# Editing a nanobody against a Devosia DUF3572 protein

The target, a DUF3572 domain-containing protein from Devosia: MTFTSRFPEDEKKQKSTSHKQFAEAALGYLAAAPDELARFMAAAGYDPDQLRSAIDSNELDLALMDYFATNEPALLAMCSNMKLDVESFMAAWRRLNGAL

The starting nanobody: QVQLVESGGGLVQAGDSLTLSCAASGRTDRIRAMGWFRQHPGKEREFVASIRLSLGTTYYADSVKGRFTISRDDVKNMVYLQMNSLKPEDTAVYYCAAGRLLRNPRLEENYDYWGQGTQVTVSS

Structure prediction before any mutation:
């Protein structure tokens, strides 16, 4: 039994709706939305150096998913901008955080 | 469905060292950060130290930097707080906490599970 995270995608391939694709889209959205990026960084506790060090990490993917899944106005704006289905995003987030 | 049990508290003299331990059991694969908070008599609980379990990044309150070290044992699901150069001002109930979301690990509100606390008393 360990503290380390386990991700479903490590056990089988997911189609284009995997949490990694949602996290990538979320980061892309933030890159063009500096006010929201600042809010994300404060909420997740990243300074700029920590964010750079976390690029391409599973930790950053989870932080992005957690931020938007728990901030409905930001989620709706991001999904509208990135042409993502909100319920699909939430289903992916629930798989990361839900048992069974 | 995570249980946290602190141990290692006690009465020591100023200048002494003490190690606190926090054993986590249950659904620990979903824990993203663990931390230590403390509550002085009659005051609000305050942040002491925390660690993100994926990358191992550590965070410390200014009042304990250089004296306290947080560490982990992923095999045993343990987190430790090594407290050196203890002062009477460090007297408090120390709580272990665990959070499920990747949020600012310095903030009490970002932690979902809490232990019952262990008393540390530092006499002069």
């Amino acid at each position: 039994m360990t503290f380390t995270s386990r991700f479903p995608e490590d056990e089988k391939k997911q189609k284009s709706t995997s949490h990694k694709q949602f996290a990538e889209a979320a980061l892309g959205y933030l890159a063009a939305a500096p006010d929201e990026l600042a809010r994300f960084m404060a909420a997740a506790g990243y300074d700029p150096d920590q964010l750079r060090s976390a690029i391409d990490s599973n930790e950053l993917d989870l932080a992005l998913m957690d931020y938007f899944a728990t901030n409905e106005p930001a989620l709706l704006a991001m999904c509208s901008n990135m042409k993502l289905d909100v319920e699909s995003f939430m289903a992916a987030w629930r798989r990361l955080n839900g048992a069974l | 469905q995570v249980q946290l049990v602190e141990s290692g508290g006690g009465l020591v003299q100023a200048g002494d060292s003490l190690t606190l331990s926090c054993a986590a059991s249950g659904r620990t694969d979903r824990i993203r950060a663990m931390g230590w908070f403390r509550q002085h008599p009659g005051k609000e609980r305050e942040f002491v130290a925390s660690i993100r379990l994926s990358l191992g990044t550590t965070y410390y309150a200014d009042s304990v930097k250089g004296r306290f070290t947080i560490s982990r044992d992923d095999v045993k699901n343990m987190v430790y707080l090594q407290m050196n150069s203890l002062k009477p001002e460090d007297t408090a109930v120390y709580y272990c906490a665990a959070g499920r979301l990747l949020r600012n690990p310095r903030l009490e509100e970002n932690y979902d599970y809490w232990g019952q606390g262990t008393q540390v008393t530092v006499s002069s």

The site combines the target's N-terminal loop around F3 with helical stretches around A43, E59 to T70, and L96. Residues are numbered sequentially along each chain, without an antibody scheme. All structures and binding outcomes here are predictions, with no experiment behind them. Each mutant is made from, and compared with, the incumbent, the best design so far. Edited positions always belong to the binder.

## CDR2 and CDR3 along the helices

Problem: S54 in CDR2 rests on target E59, and L102 in CDR3 on target E59, L62 and A63. Do S54K and L102Y make a better binder?

Solution: No, a worse one is predicted. The pose shifts, K54 moves to target L100, and Y102 trades target E59 for packing on D66. CDR1 loses contacts too, so the larger side chains may fit poorly together.

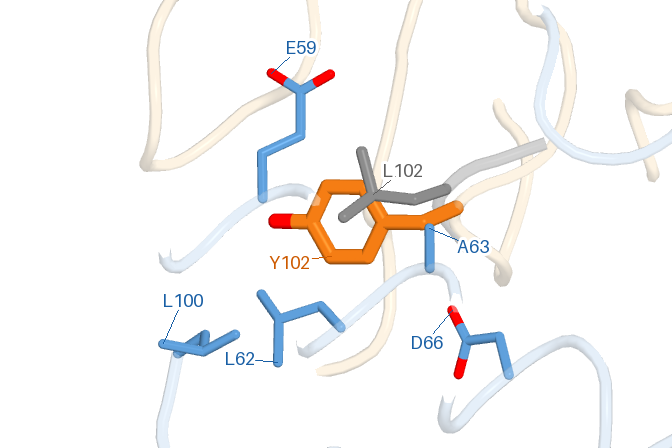
L102Y beside target E59, L62, A63 and D66, with the old side chain gray, the new one orange and target residues blue. Each close-up shows one of several predicted models, with close polar atoms joined by dashes; the discussion ignores those that don't recur across predictions.

Problem: In CDR3, L101 lies against target D66, while N104 hydrogen-bonds backbone to backbone with target A43 and touches G45. How do L101N and N104F alter the interaction?

Solution: The predicted interaction is greatly diminished. No reliable pose emerges, so there are no contacts to explain why.

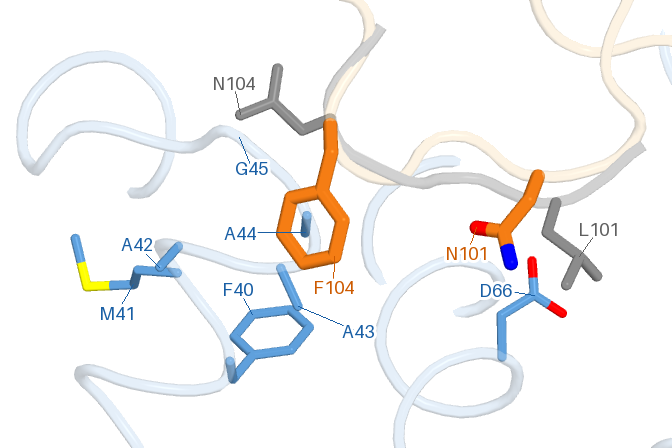
N104F and L101N laid onto the earlier pose, near target A43, G45 and D66.

Problem: L53 in CDR2 touches target F3, and R100 in CDR3 hydrogen-bonds to the backbone of target N97. Should L53N with R100W bind worse than the incumbent?

Solution: No, it should bind about the same, and the incumbent stays. N53 has no stable partner, W100 only grazes target N97, and other contacts with F3 fade. These losses leave the tie unexplained.

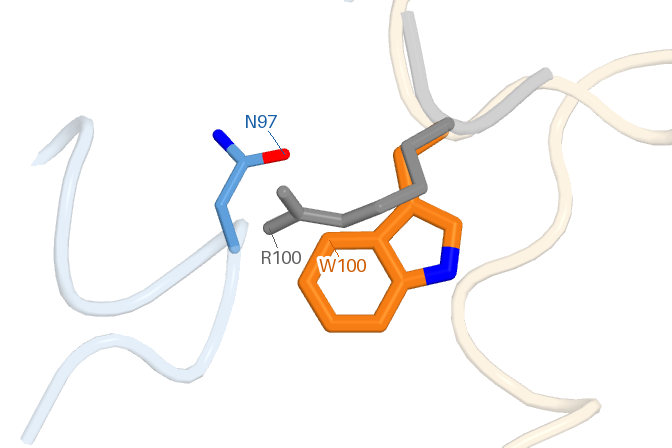
R100W beside target N97.

Problem: R103 in CDR3 hydrogen-bonds to target T70, and N104 holds target A43. Can I order R103K with N104L without worrying about losing binding?

Solution: No, predicted binding drops sharply. The pose shifts and both new residues land on target E59. Leucine may suit the polar backbone around target A43 poorly, though either edit could contribute.

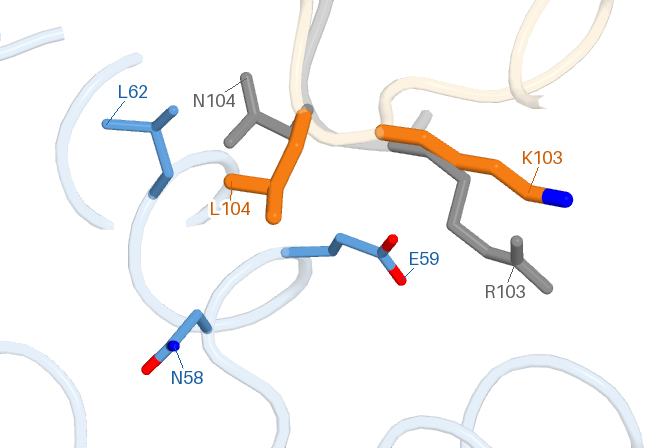
N104L and R103K near target N58, E59 and L62, with the old binder laid onto the new pose.

Problem: R52 in CDR2 forms a salt bridge with target E59 and a hydrogen bond to the A44 backbone; L101 meets target D66. Do R52Q and L101D disrupt association?

Solution: Yes, severely in the prediction, and no dependable pose remains. Glutamine cannot form the salt bridge, and aspartate would face an acidic residue, so both are plausible causes.

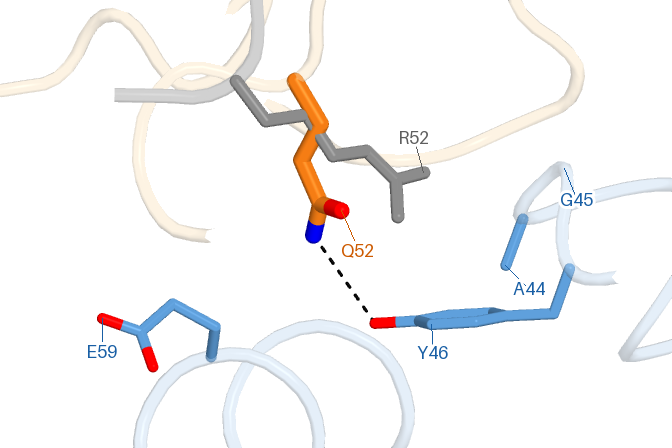
R52Q beside target A44, Y46 and E59.

## CDR1 and the contacts around T70 and G45

Problem: T28 in CDR1 touches target F3, and R103 reaches target T70. Might T28S with R103V be expected to bind more poorly?

Solution: Yes, poorer binding is expected. S28 loses its hold, and V103 merely brushes target A43 and A44. Serine lacks threonine's methyl group and valine has no polar tip, which probably explains the lost contacts.

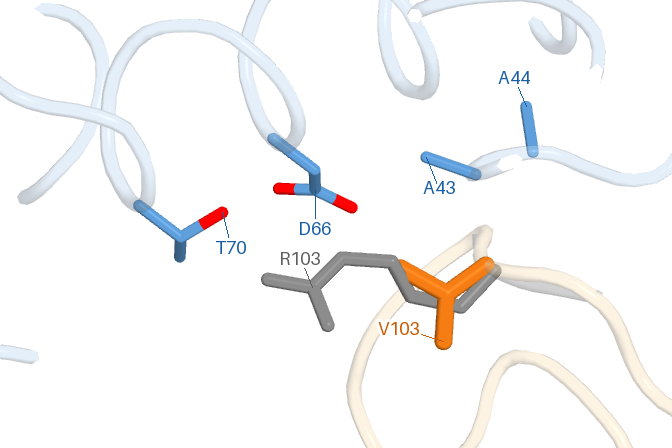
R103V with target A43, A44, D66 and T70.

Problem: In CDR1, R30 hydrogen-bonds to the backbone of target L96, while I31 has no lasting contact. Do R30K and I31V make a better binder?

Solution: No, it is predicted to be no different, so the incumbent stays. K30 keeps the bond and touches target N97, while V31 stays uninvolved. Lysine appears to replace arginine as a donor.

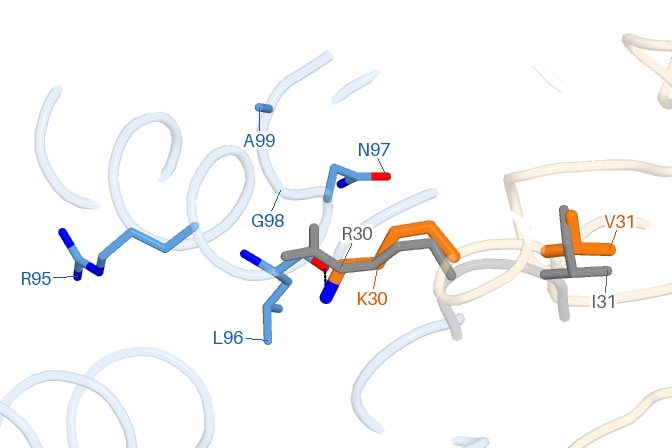
R30K and I31V near target L96 and N97.

Problem: N104 holds target A43 and G45, and R106, also in CDR3, skims G45. How do N104G and R106L alter the interaction?

Solution: The modelled interaction is much diminished. G104 keeps the backbone bond but loses the packing, and L106 finds no partner. The pose shifts, shedding contacts with target F3. Asparagine's side chain may help seat the loop.

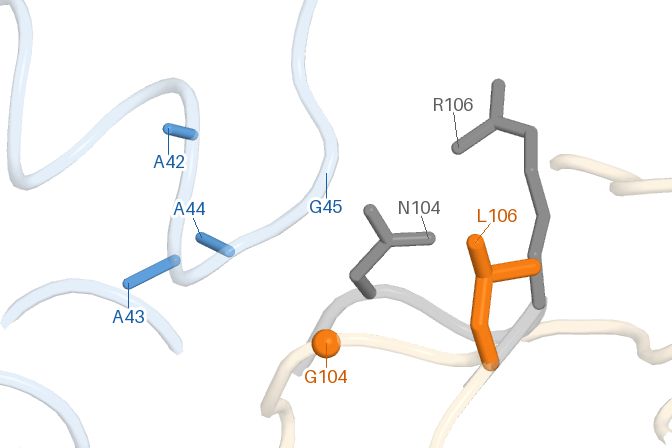
N104G and R106L near target A43, A44 and G45.

Problem: L55 in CDR2 presses on target E59 and bonds to it through the backbone; R103 bonds to target T70. Should L55R with R103T bind worse than the incumbent?

Solution: Yes, it should bind worse. R55 touches target E59 without a salt bridge or the backbone bond, and T103 only grazes target A43 and A44. Losing the hydrogen bonds is a likely cause.

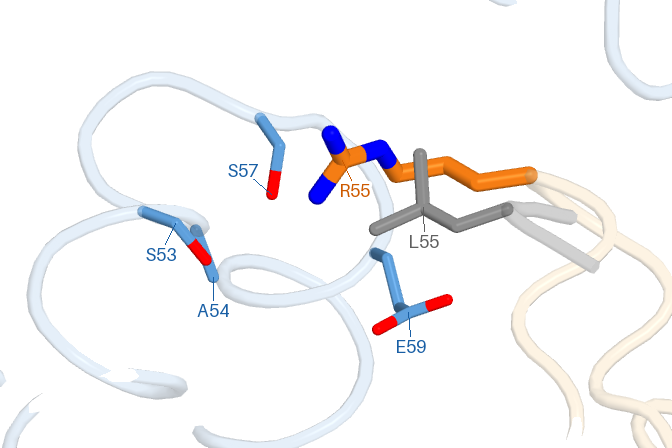
L55R beside target S53, A54, S57 and E59.

## The target's C-terminal end

Problem: R30 bonds to the backbone of target L96, and R106 skims target G45. Can I order R30Y with R106Q without worrying about losing binding?

Solution: Yes, predicted binding improves, and this mutant becomes the incumbent, carrying both edits forward. Y30 lies across target L96, N97 and G98, while Q106 has no steady partner. The broad ring may help, though the edits cannot be separated. The gain comes despite binder R52 losing its salt bridge.

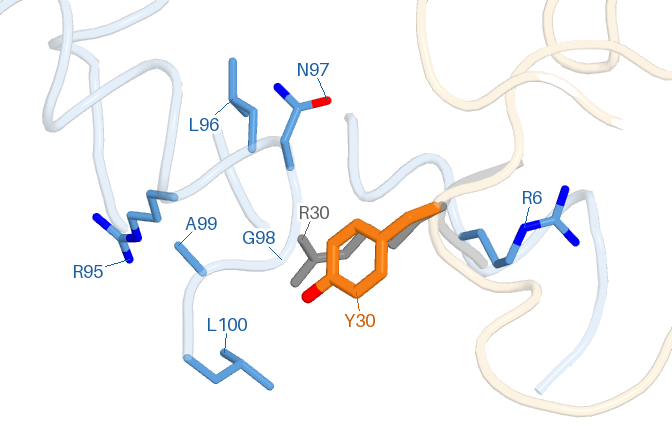
R30Y beside target R6, L96, N97 and G98.

Problem: Y30 covers target L96 to G98, and N104 now bonds to the backbones of target A43 and A44. Do Y30H and N104E disrupt association?

Solution: Yes, strong disruption is predicted. In a shifted pose, H30 meets target N97 and L100, and E104 keeps only the A43 bond. A negative charge may sit badly among backbone carbonyls.

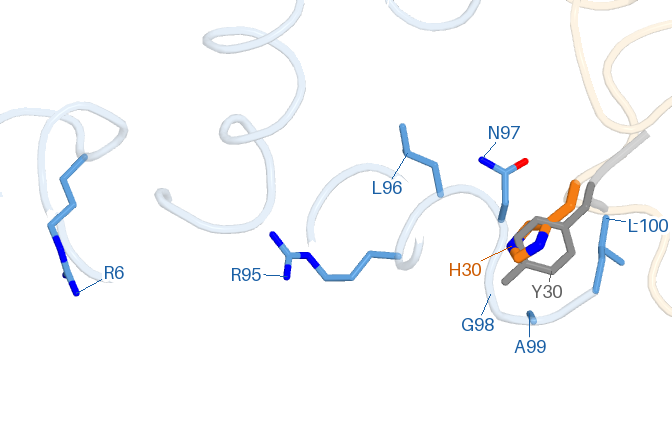
Y30H near target L96, N97 and L100.

Problem: Y30 covers the same patch, and L55 rests on target A54 and E59. Might Y30I with L55G be expected to bind more poorly?

Solution: Yes, much poorer binding is expected. I30 hardly reaches target N97, G55 hardly reaches target E59, and the pose moves. Stripping packing from two loops at once is the likely reason.

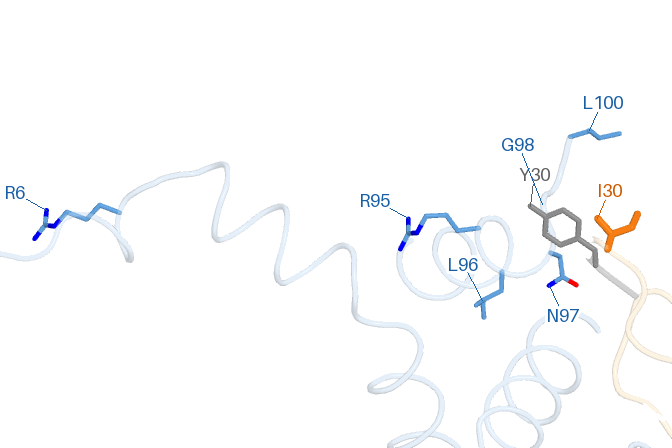
Y30I near target L96, N97 and G98.

## Around G45, E59 and the N-terminal loop

Problem: Binder Y59 in CDR2 lightly touches target G45 and Q50, and R103 bonds to target T70. Do Y59F and R103T make a better binder?

Solution: No, a far worse one is predicted. F59 settles on target A44 and G45, and T103 on target D66 and Y67. The new packing apparently cannot make up for the lost T70 bond or tyrosine hydroxyl.

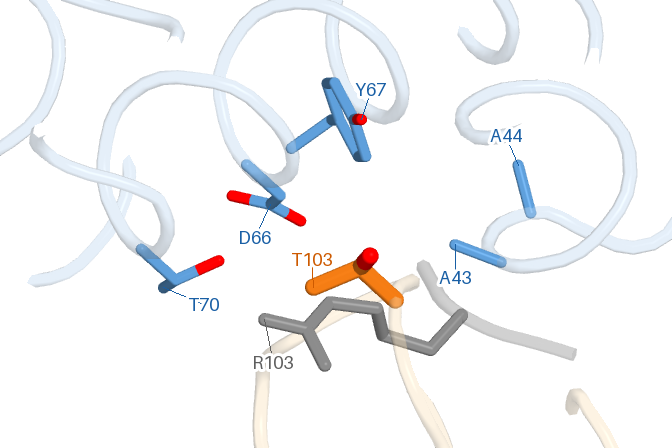
R103T with target D66, Y67 and T70.

Problem: Y30 covers target L96 to G98, and L102 sits on target E59, L62 and A63. How do Y30R and L102Y alter the interaction?

Solution: The predicted interaction is essentially unaltered, and the incumbent stays. R30 makes only faint contact, Y102 keeps leucine's partners, and binder R52 regains its salt bridge. Gains and losses may cancel.

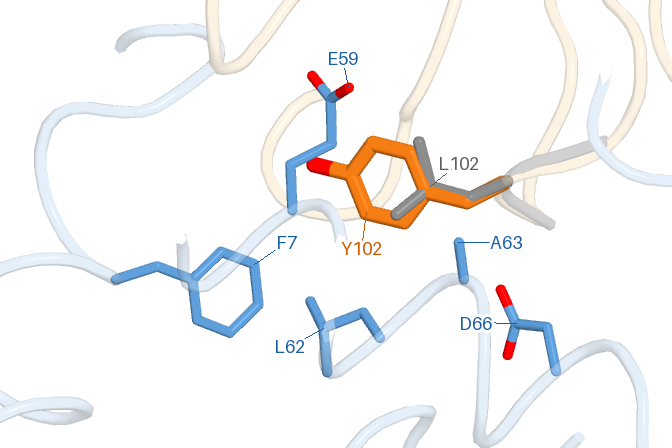
L102Y beside target E59, L62, A63 and D66.

Problem: D29 in CDR1 lies against target M1 and R6, and L101 against target D66. Should D29I with L101N bind worse than the incumbent?

Solution: Yes, it should bind far worse, and no convincing pose is found. Every polar replacement of L101 has ended this way, hinting that its hydrophobic bulk matters, although removing a negative charge near target R6 could also hurt.

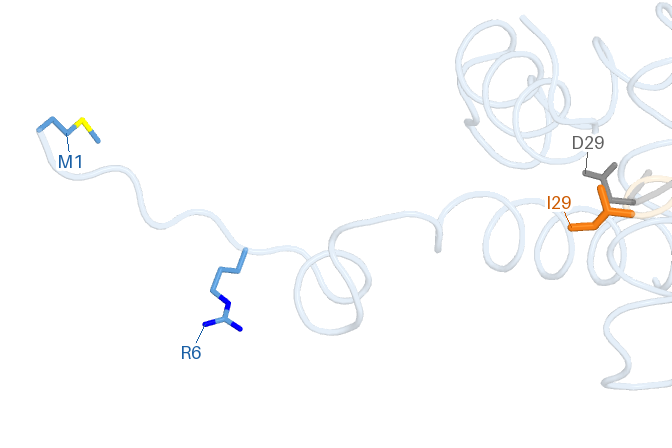
D29I beside target M1 and R6.

Problem: Binder Y59 skims target G45 and Q50, and L102 sits on target E59, L62 and A63. Can I order Y59L with L102Y without worrying about losing binding?

Solution: No, predicted binding falls steeply. L59 loses touch, Y102 keeps leucine's partners, and binder N104 loses its bond to target A44. Since L102Y appeared in a tie, suspicion leans toward Y59L, but the contacts explain little of so large a drop.

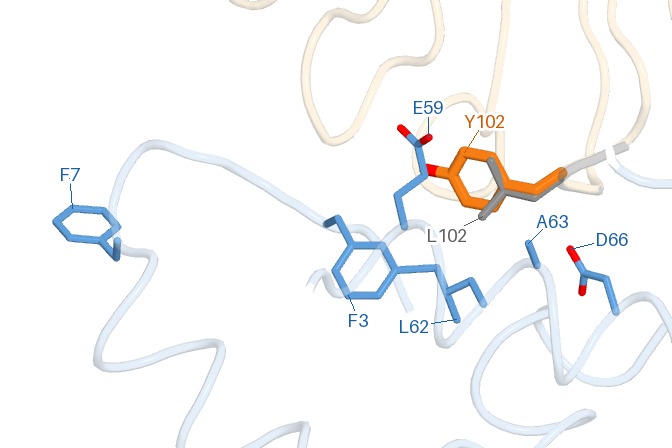
L102Y with target F7, E59, L62, A63 and D66.

Problem: S54 now touches target F7 and E59, and R103 bonds to target T70. Do S54Y and R103K disrupt association?

Solution: No, association is predicted to improve, and both edits pass into the new incumbent. Y54 spreads over target T4, F7, N58, E59 and L62. K103 keeps the T70 bond and adds packing, while binder Y30 gains a hydrogen bond to target R6. The new ring plausibly fills space between loop and helix, though neither edit is tested alone.

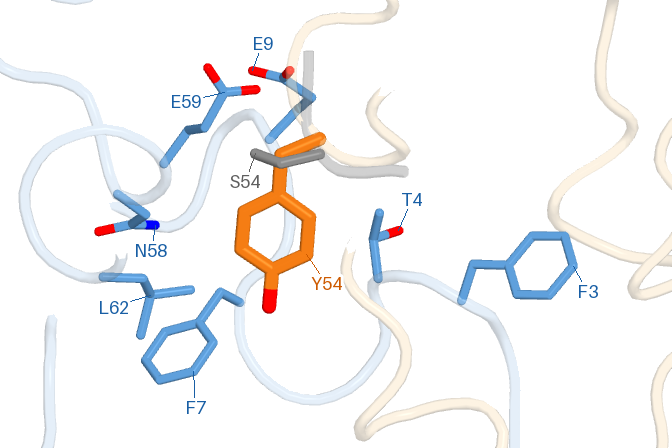
S54Y among target T4, F7, N58, E59 and L62.

Problem: G26 in CDR1 brushes target M1, and L55 rests on target A54, S57 and E59. Might G26P with L55F be expected to bind more poorly?

Solution: Yes, far poorer binding is expected, with no trustworthy pose. Proline may distort CDR1, or phenylalanine may crowd the target, but no contacts are available to decide.

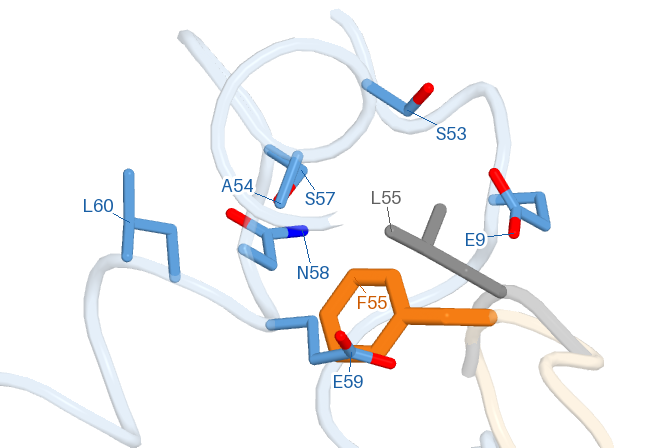
L55F laid onto the earlier pose, near target A54, S57 and E59.

## What the target wants

The best design carries R30Y, S54Y, R103K and R106Q: QVQLVESGGGLVQAGDSLTLSCAASGRTDYIRAMGWFRQHPGKEREFVASIRLYLGTTYYADSVKGRFTISRDDVKNMVYLQMNSLKPEDTAVYYCAAGRLLKNPQLEENYDYWGQGTQVTVSS

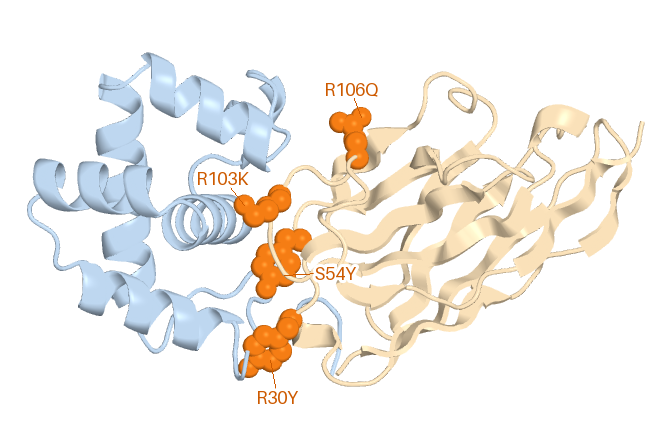
The final complex, with the target pale blue, the binder pale orange and changed side chains as orange spheres.

This design has a confidently modelled interface and is predicted to bind better than the start. Because edits come in pairs, preferences at single positions remain inferences.

The predictions favor surrounding target F3 with binder A24, T28, M34, L53, N77 and V79, a largely nonpolar pocket. They favor tyrosine at binder 54, between target F7 and L62, and at binder 30, beside target R6 and N97, although arginine at 30 also appears in a tie. Along the helices, they favor keeping R52, leucines at 55, 101 and 102, tyrosine at 59 and asparagine at 104. Position 103 appears to need a long hydrogen-bond donor, lysine or arginine, to reach target T70.

The changes to avoid are those that recur in poorer mutants: polar residues at 101, short ones at 103, and the replacements tried for L55, Y59 and N104. Restoring the salt bridge to target E59 does not by itself ensure better predicted binding.